Nanobody design against the UPF0235 protein DND132_0313

This site on DND132_0313, a UPF0235 protein from Desulfovibrionales, mixes two kinds of chemistry. Aromatic and aliphatic side chains lie beside acidic loops, so a binder must cover a greasy surface while accommodating carboxylates that need water or polar partners. All structures and binding effects described here are computed predictions, not experimental findings.

Target sequence: MFVSERESGWALDVWAQPGARKDEVAGEYQGCLKVRLRAPAVDNKANKGLVAYIARLLQLKKSQVEIVSGHASRRKHLALNTAGEPDWGSLLSGNAPQ

Starting nanobody: QVQLVESGGGLVRTGGSLRLSCAASGSGLSLLDFKWYRQAPGLQREWIATIGLSGSVKYASSVEGRFTGSRENEETVYLYLNNLEPEDTAVYYCEVLDLSYLRSYWGQGTQVTVSS

Modelled complex:
């Protein structure tokens, strides 16, 4: 499962795919949330893009989303500094309603 | 594909209680939040509860304090309806979001009827 509860917040495992046509959630891959990002695969640009996108989807401030490990890897471990459990359905907000 | 089945509805008197169940089944499941809705005749479908992965529950103000949601496991949730009033008469629907297919699934609903 790509989501886990922490002592004070949540953790999210992401498989980042930079250089895509648009930012979008693309399902699950190897136990991670697969995320396509428009930002190119150069250092901080993809990482900043991921943080901004996840924060927007989950209605968090960017300061509430942090890459804890995997800064130079496709597989990234994110911390979500939240008071309660996020509305995980918001991860699909870029998709047509079913 | 995901199949979602609600159960536990019925006829009860004012002040009565019911337990609704929602069970998901299928292959390739990666289920996220479960949500409970209800729809009374002639009205729009109303969101009433969201049950997260941790089992945390958020409620609409119209049912808070009277209804209790819980999550048994990844595939099954409950909604306990207490102190029922005639205004709670509706078809109750369950929705689950599935990451594997990037969509939500709905059950057919279960009827709750509260008599005076």

Residues are numbered sequentially along each chain, without an antibody numbering scheme. At the start, the binder's CDR1 lies against target Phe2, Glu28 and Trp88, with Lys35 forming a salt bridge to target Asp87. CDR2 hydrogen-bonds to target Glu85, while CDR3 reaches target Gly89, Leu92 and the stretch around Gly27. Every change is made in the binder, and each mutant is compared with the parent sequence, meaning the best design so far.

Mutant 1. The L53I variant is predicted to bind as strongly as the parent sequence. In CDR2, isoleucine keeps leucine's packing against target Trp88 and its backbone hydrogen bond to Glu85. It loses target Val3, while binder Leu32 picks up target Met1. The position appears to tolerate a differently branched hydrocarbon, and the parent sequence stays.

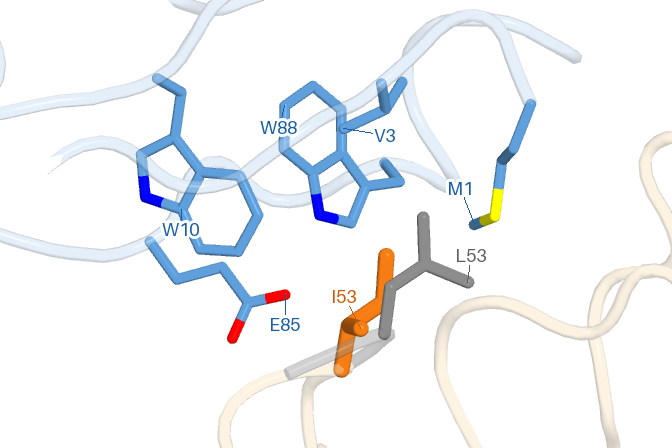
L53I beside target Met1, Val3, Trp10, Glu85 and Trp88, with the old side chain gray, the new one orange and target residues blue. The close-ups each come from a single predicted structure, whose polar contacts are dashed; some don't hold up in repeat predictions, and the text doesn't count them.

Mutant 2. R103N is weighed against the parent sequence, and its computed binding is equivalent. Both side chains at this CDR3 position only graze target Leu92, so the positive charge probably contributes little. Arg103 is retained.

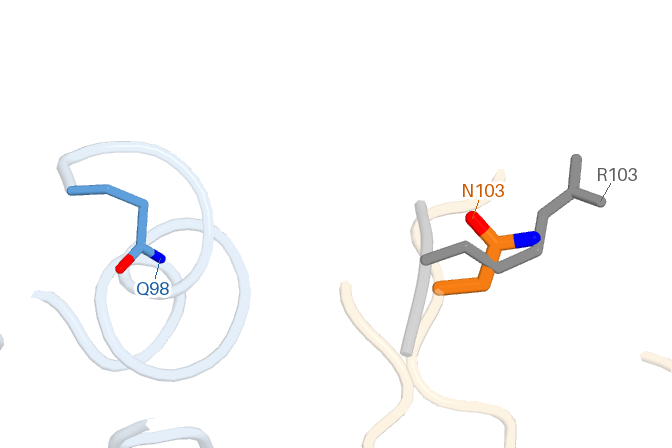
R103N, shown with target Gln98.

Mutant 3. When it comes to L53F, predicted binding stays where it was. The ring trades target Val3 and Trp88 for Met1 and Trp10, keeping the backbone bond to Glu85. Binder Leu32 gains target Met1 and Val3, and binder Ser100 bonds to target Glu28. One set of contacts seems to substitute for another, and Leu53 stays.

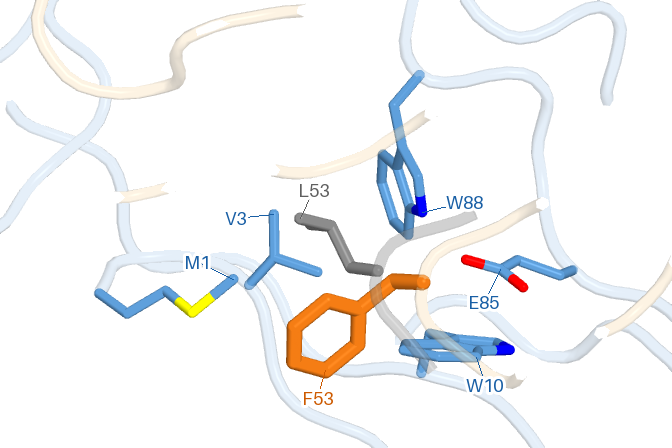
L53F among target Met1, Val3, Trp10, Glu85 and Trp88.

Mutant 4. With K35F, the binder is expected to bind far less avidly. Lys35 of CDR1 forms the salt bridge to target Asp87, and the mutant has no reliable modelled pose. A bulky, uncharged ring is plausibly a poor neighbor for that carboxylate, though it may also disturb the nanobody itself. The change is dropped.

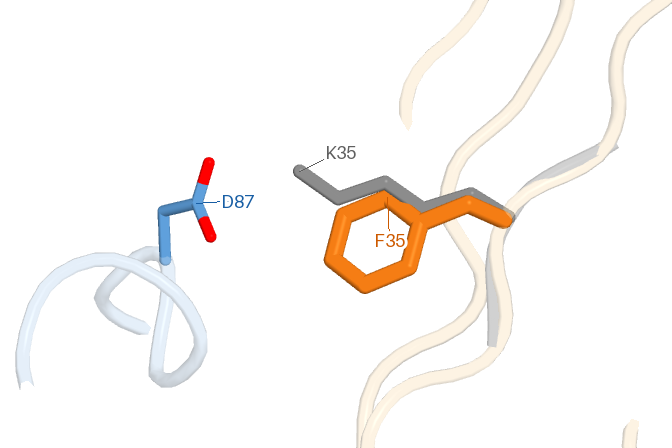
K35F near target Asp87, with the mutant laid onto the earlier pose.

Mutant 5. G28D/L97I/D98A is predicted to enhance affinity. Position 28 in CDR1 has no stable target contact before or after. In CDR3, Ile97 covers target Gly89 and Leu92 as leucine did, and position 98 still only brushes Leu92. Binder Asp33 no longer sits close to the like charge of target Glu85, but the contacts do not clearly explain the gain or single out a change. All three enter the parent sequence.

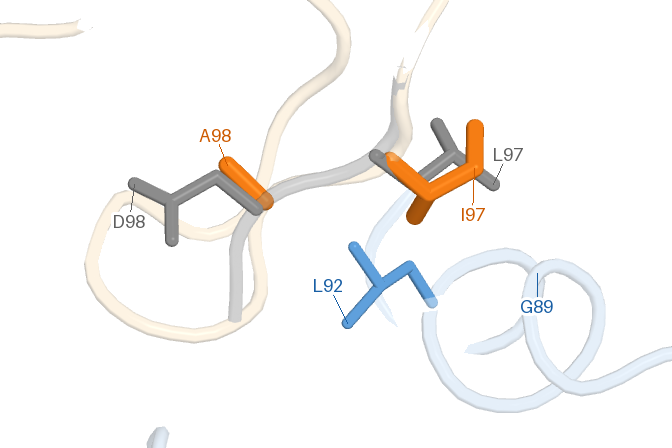
L97I and D98A beside target Gly89 and Leu92.

Mutant 6. D33V/G52K/L53N compromises predicted affinity. In CDR1, valine gives up Asp33's hydrogen bonds to the target backbone at Trp88 and Gly89, and scarcely reaches Trp88. In CDR2, Lys52 bonds to the backbone of target Glu85, but Asn53 loses leucine's packing on Met1, Val3 and Trp88. The pose shifts, bringing binder Leu31 onto the target and taking Leu32 off. Lost hydrophobic cover may be the cost, though the changes cannot be separated. The set is discarded.

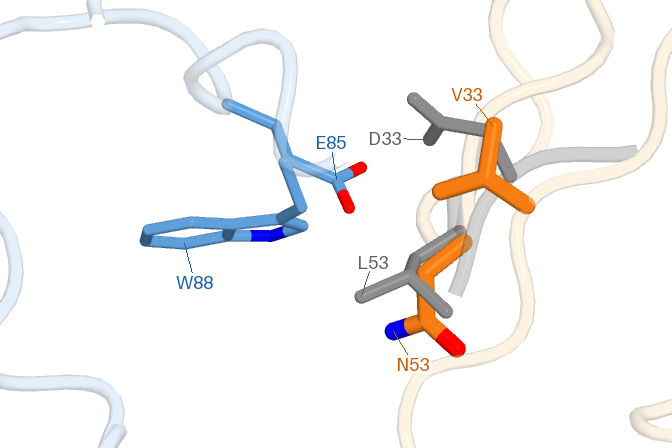
L53N and D33V near target Glu85 and Trp88, with the old binder laid onto the new pose.

Mutant 7. The K35P/G52P/A98M variant is predicted to bind far less strongly than the parent sequence. All three original residues touch the target only lightly in this parent, and no credible pose emerges for the mutant. Proline restricts the backbone and removes its hydrogen-bond donor, so distortion of CDR1 or CDR2 is a reasonable guess. Nothing carries forward.

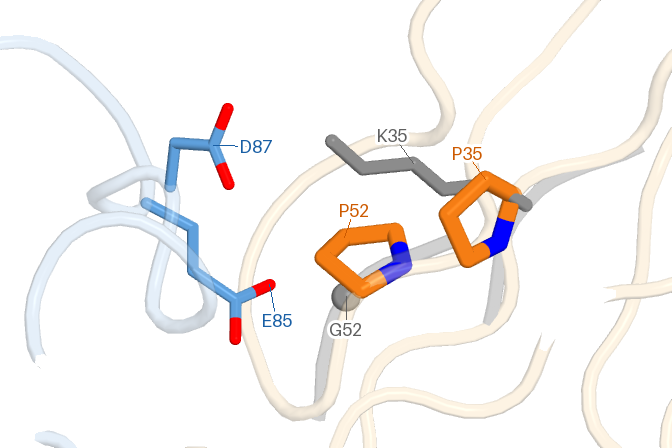
K35P and G52P near target Glu85 and Asp87, with the mutant laid onto the earlier pose.

Mutant 8. L32Q/G52S/R103V is set against the parent sequence, and its computed binding is worse. Gln32 in CDR1 keeps target Trp88 but loses Phe2. Ser52 adds a hydrogen bond to target Glu85, while Val103 remains peripheral. Binder Leu53 also leaves target Trp88, and binder Ser30 loses its bond to target Glu28. The added polar contact apparently fails to offset these losses, and the parent sequence stands.

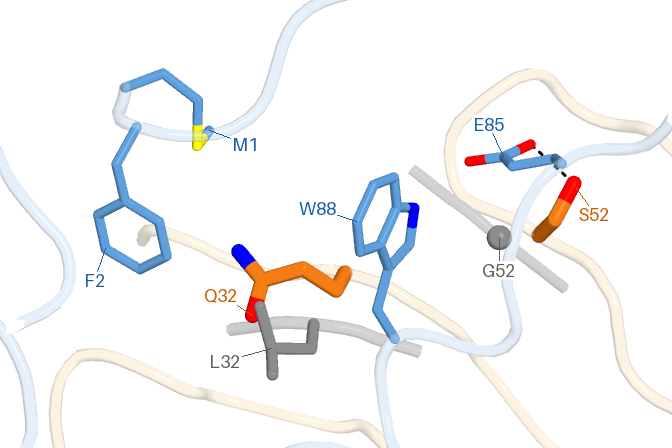
L32Q and G52S with target Met1, Phe2, Glu85 and Trp88.

Mutant 9. As for L32E, predicted binding gets far worse. Leu32 rests on target Phe2 and Trp88, and the glutamate mutant finds no dependable pose. The likely difficulty is placing a carboxylate against aromatic rings on an already acidic surface, where it would shed water without gaining a partner. Leu32 is kept.

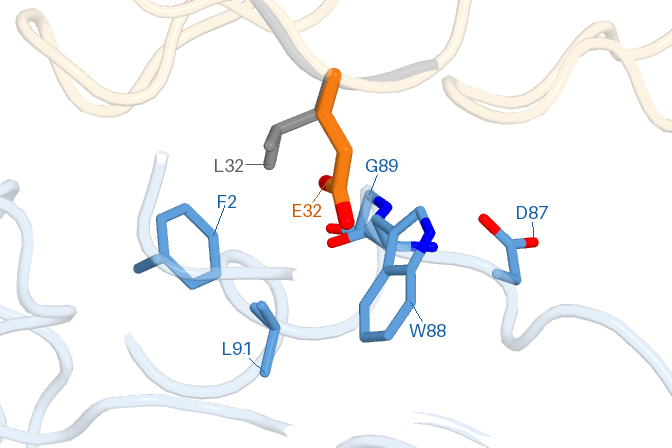
L32E near target Phe2, Asp87 and Trp88, with the mutant laid onto the earlier pose.

Mutant 10. With K58R, the binder is expected to bind much as before. Lys58 of CDR2 only skims target Glu85 and Asp87 here, whereas arginine bonds to the Glu85 backbone and forms a salt bridge with Asp87. Binder Asp33, however, again approaches target Glu85. That repulsion, or the cost of desolvating the new ion pair, may cancel the benefit. Lys58 stays.

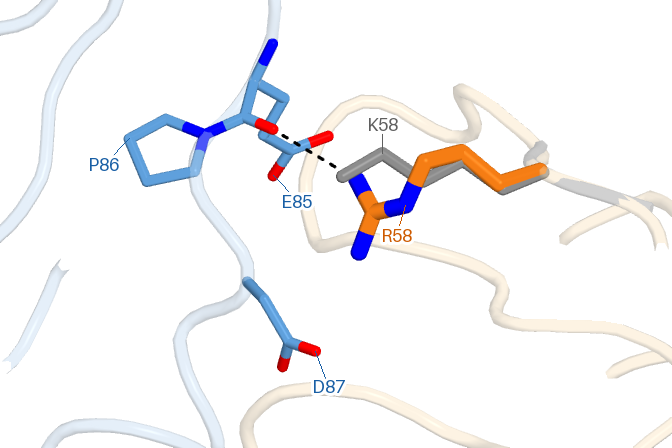
K58R beside target Glu85, Pro86 and Asp87.

Mutant 11. S54N/L99Y/L102T is predicted to reduce affinity. Asn54 in CDR2 swaps a side-chain bond to target Glu85 for one to Glu5. In CDR3, Tyr99 keeps target Phe2 but leaves Gly27 and Leu33 for Met1 and Glu28. Thr102 moves from target Val25 and Ala26 to Gly27, adding a backbone bond to Asn95. Exchanging aliphatic packing for more polar contacts may be unfavorable here, and the set is not adopted.

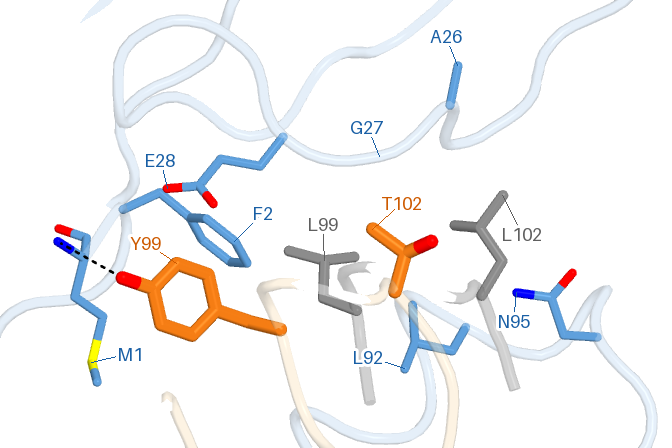
L99Y and L102T with target Met1, Phe2, Gly27, Glu28 and Asn95.

Mutant 12. D33I/L53R/Y101S leaves predicted affinity about level. Ile33 packs against target Trp88, shedding aspartate's hydrogen bonds and its repulsion with Asp87. Arg53 keeps only the backbone bond to target Glu85, and position 101 in CDR3 makes no lasting contact either way. The pose shifts, and binder Leu99 reaches target Trp88. A gain at 33 could be masking a loss at 53, but that is untested here. The parent sequence is unchanged.

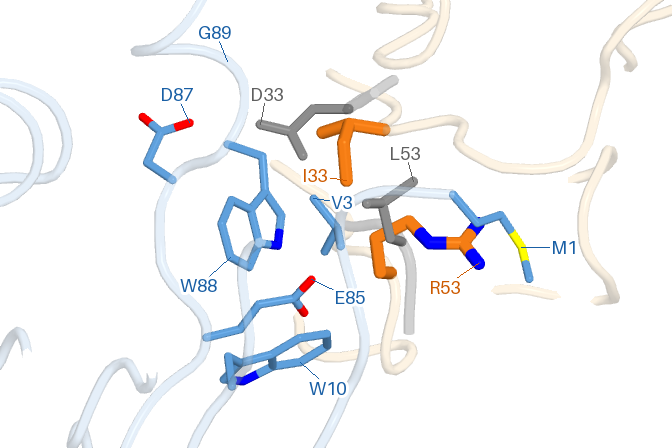
L53R and D33I with target Val3, Glu85, Asp87 and Trp88.

Mutant 13. The L32I/D33T/L53T variant is predicted to bind less strongly than the parent sequence. In a shifted pose, Ile32 has no steady contact and Thr33 hardly meets target Trp88. Thr53 gains a hydrogen bond to target Glu85 but loses Met1, Val3 and Trp88. Binder Leu99 moves onto that tryptophan, apparently without making up for its lost cover. These changes are set aside.

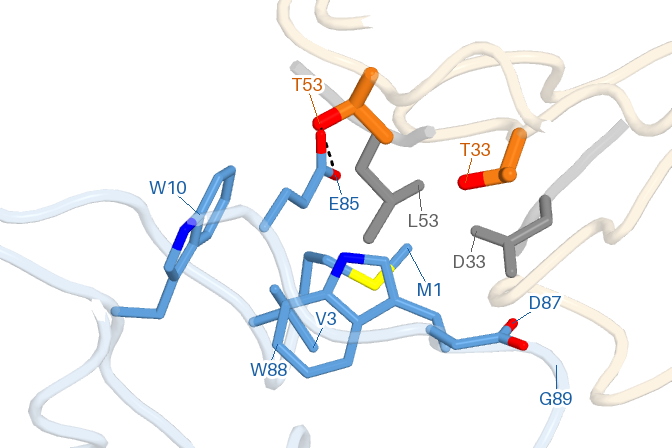
L53T and D33T with target Val3, Glu85, Asp87 and Trp88.

Mutant 14. G52S/S56T/L102R is compared with the parent sequence, and its computed binding is weaker. Ser52 bonds to target Glu85, and Thr56 preserves serine's bond to it, but binder Leu53 loses its backbone bond there. Arg102 forms a salt bridge with target Glu24 while approaching the like charge of Arg36. Binder Asp33 also loses target Trp88. The new polar contacts seem to come at the expense of established ones, and none of the changes is kept.

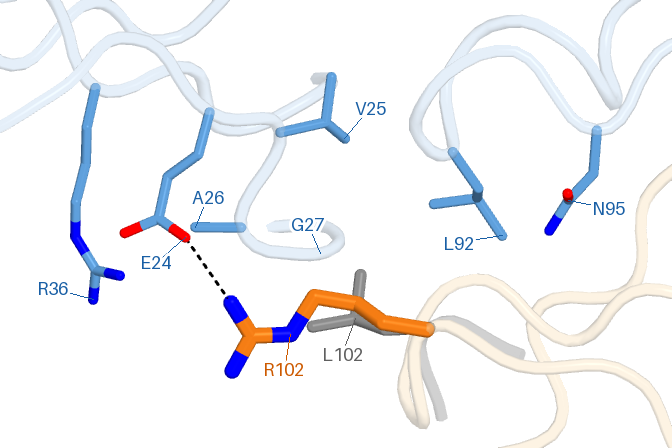
L102R among target Glu24, Val25, Ala26, Arg36 and Leu92.

Mutant 15. When it comes to D33V, predicted binding gets better. Aspartate bonds to the target backbone at Trp88 and Gly89 but sits near Asp87, whereas valine simply packs against Trp88. As the pose shifts, binder Leu31 gains target Met1, Leu53 gains Trp10 and Leu99 gains Trp88. Binder Ser30 and Leu32 lose their contacts. Relief of repulsion and better hydrophobic packing probably outweigh the lost bonds, which also suggests that the other changes held back mutant 6. Val33 joins the parent sequence.

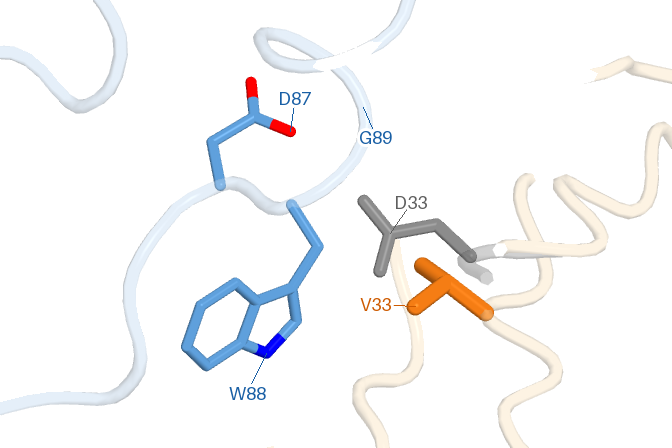
D33V beside target Asp87, Trp88 and Gly89.

Mutant 16. With L53E/S54H/L102I, the binder is expected to bind far less avidly. In the parent sequence, Leu53 covers target Val3, Trp10 and Trp88, Ser54 bonds to Glu85, and Leu102 covers Val25, Gly27 and Leu33. The mutant yields no trustworthy pose. Glutamate between aromatic rings and target Glu85 is the likeliest culprit, although it is not isolated. The set is dropped.

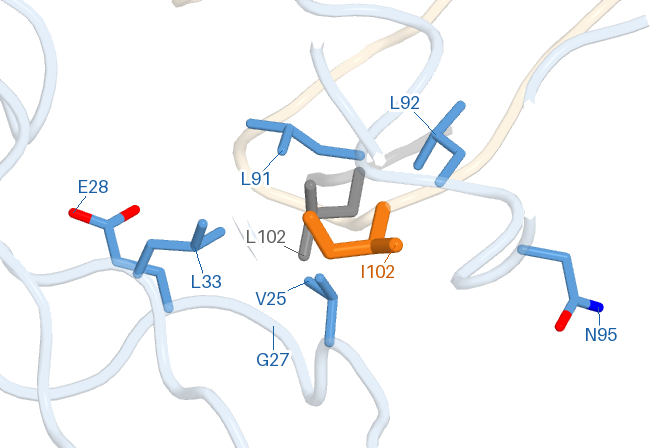
L102I near target Val25, Gly27, Leu33 and Leu92.

Mutant 17. L53A/S54R/I97S is predicted to reduce affinity sharply. Ala53 loses target Val3, Trp10 and Trp88, and Ser97 makes only faint contact with Gly89 and Leu92. Arg54 gains a salt bridge to target Glu5 but loses serine's side-chain bond to Glu85. Shrinking both hydrophobic side chains probably costs more than the ion pair returns. The parent sequence remains.

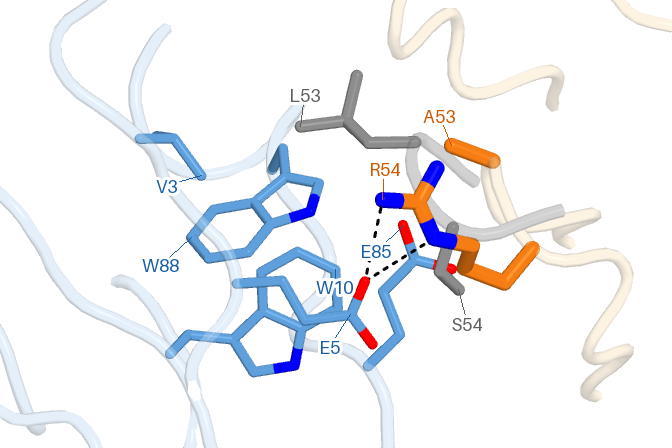
S54R and L53A with target Val3, Glu5, Trp10, Glu85 and Trp88.

Mutant 18. G52Y/I97V/L102R severely compromises predicted affinity. No pose is modelled with confidence, so the cause is uncertain. Tyrosine may crowd target Glu85 where glycine just touches it, valine offers less bulk to Gly89 and Leu92, and arginine brings charge to the Val25 and Leu33 patch. None is carried forward.

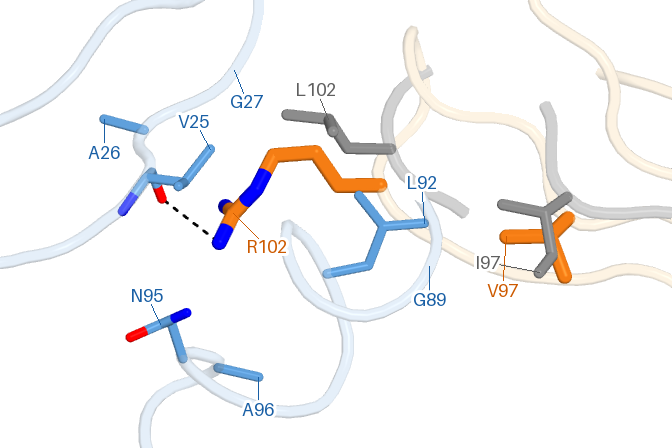
L102R and I97V near target Val25, Gly27, Gly89 and Leu92, shown in close-up.

Mutant 19. The L102P variant is predicted to bind as strongly as the parent sequence. Proline keeps target Gly27 and trades Val25 and Leu33 for Ala26 and Leu92. Binder Ser100 gains hydrogen bonds to target Glu28, while binder Leu53 loses target Trp10. These exchanges appear to balance, and Leu102 stays.

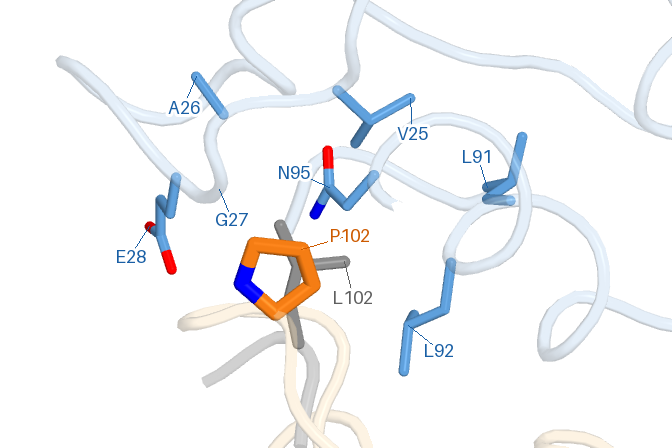
L102P among target Val25, Ala26, Gly27, Glu28 and Leu92.

The best design is mutant 15, carrying G28D/D33V/L97I/D98A. It is predicted to bind far better than the starting nanobody, with moderate confidence in the modelled interface.

Final nanobody: QVQLVESGGGLVRTGGSLRLSCAASGSDLSLLVFKWYRQAPGLQREWIATIGLSGSVKYASSVEGRFTGSRENEETVYLYLNNLEPEDTAVYYCEVIALSYLRSYWGQGTQVTVSS

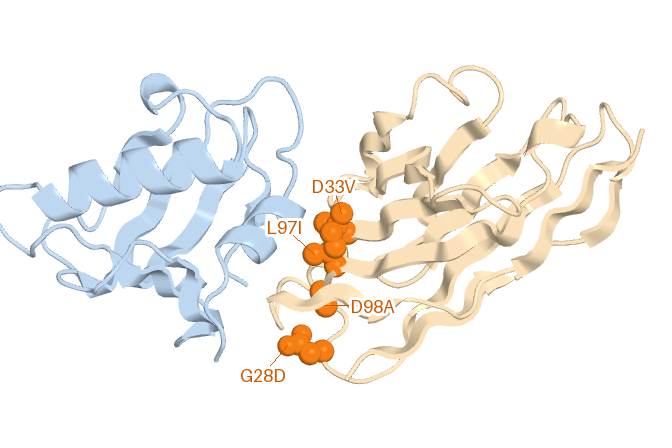
The final complex, with the target pale blue, the binder pale orange and side chains that differ from the start as orange spheres.

The predictions favor hydrophobic cover for target Trp88, supplied by binder Val33, Leu53 and Leu99. At 33, valine is preferred to aspartate despite the lost hydrogen bonds. At 53, leucine, isoleucine and phenylalanine are about equivalent. Small, neutral polar or acidic replacements there appear only in losing combinations, while arginine breaks even in one mixed set. Binder Ile97 covers target Gly89 and Leu92, Leu31 meets Met1, and Leu102 covers Val25, Gly27 and Leu33, with proline an acceptable alternative at 102.

For the target's acidic loop, the predictions favor keeping binder Lys35 opposite Asp87, and the backbone of 53 and 54, Ser54, Ser56 and a basic residue at 58 around Glu85. Glycine is the safest choice at 52, since every replacement occurs in a losing mutant, though never alone. The models argue against acidic side chains at 32 and 33, and probably 53, and against a bulky ring in place of Lys35. They also discourage giving up hydrophobic packing for an extra hydrogen bond or salt bridge.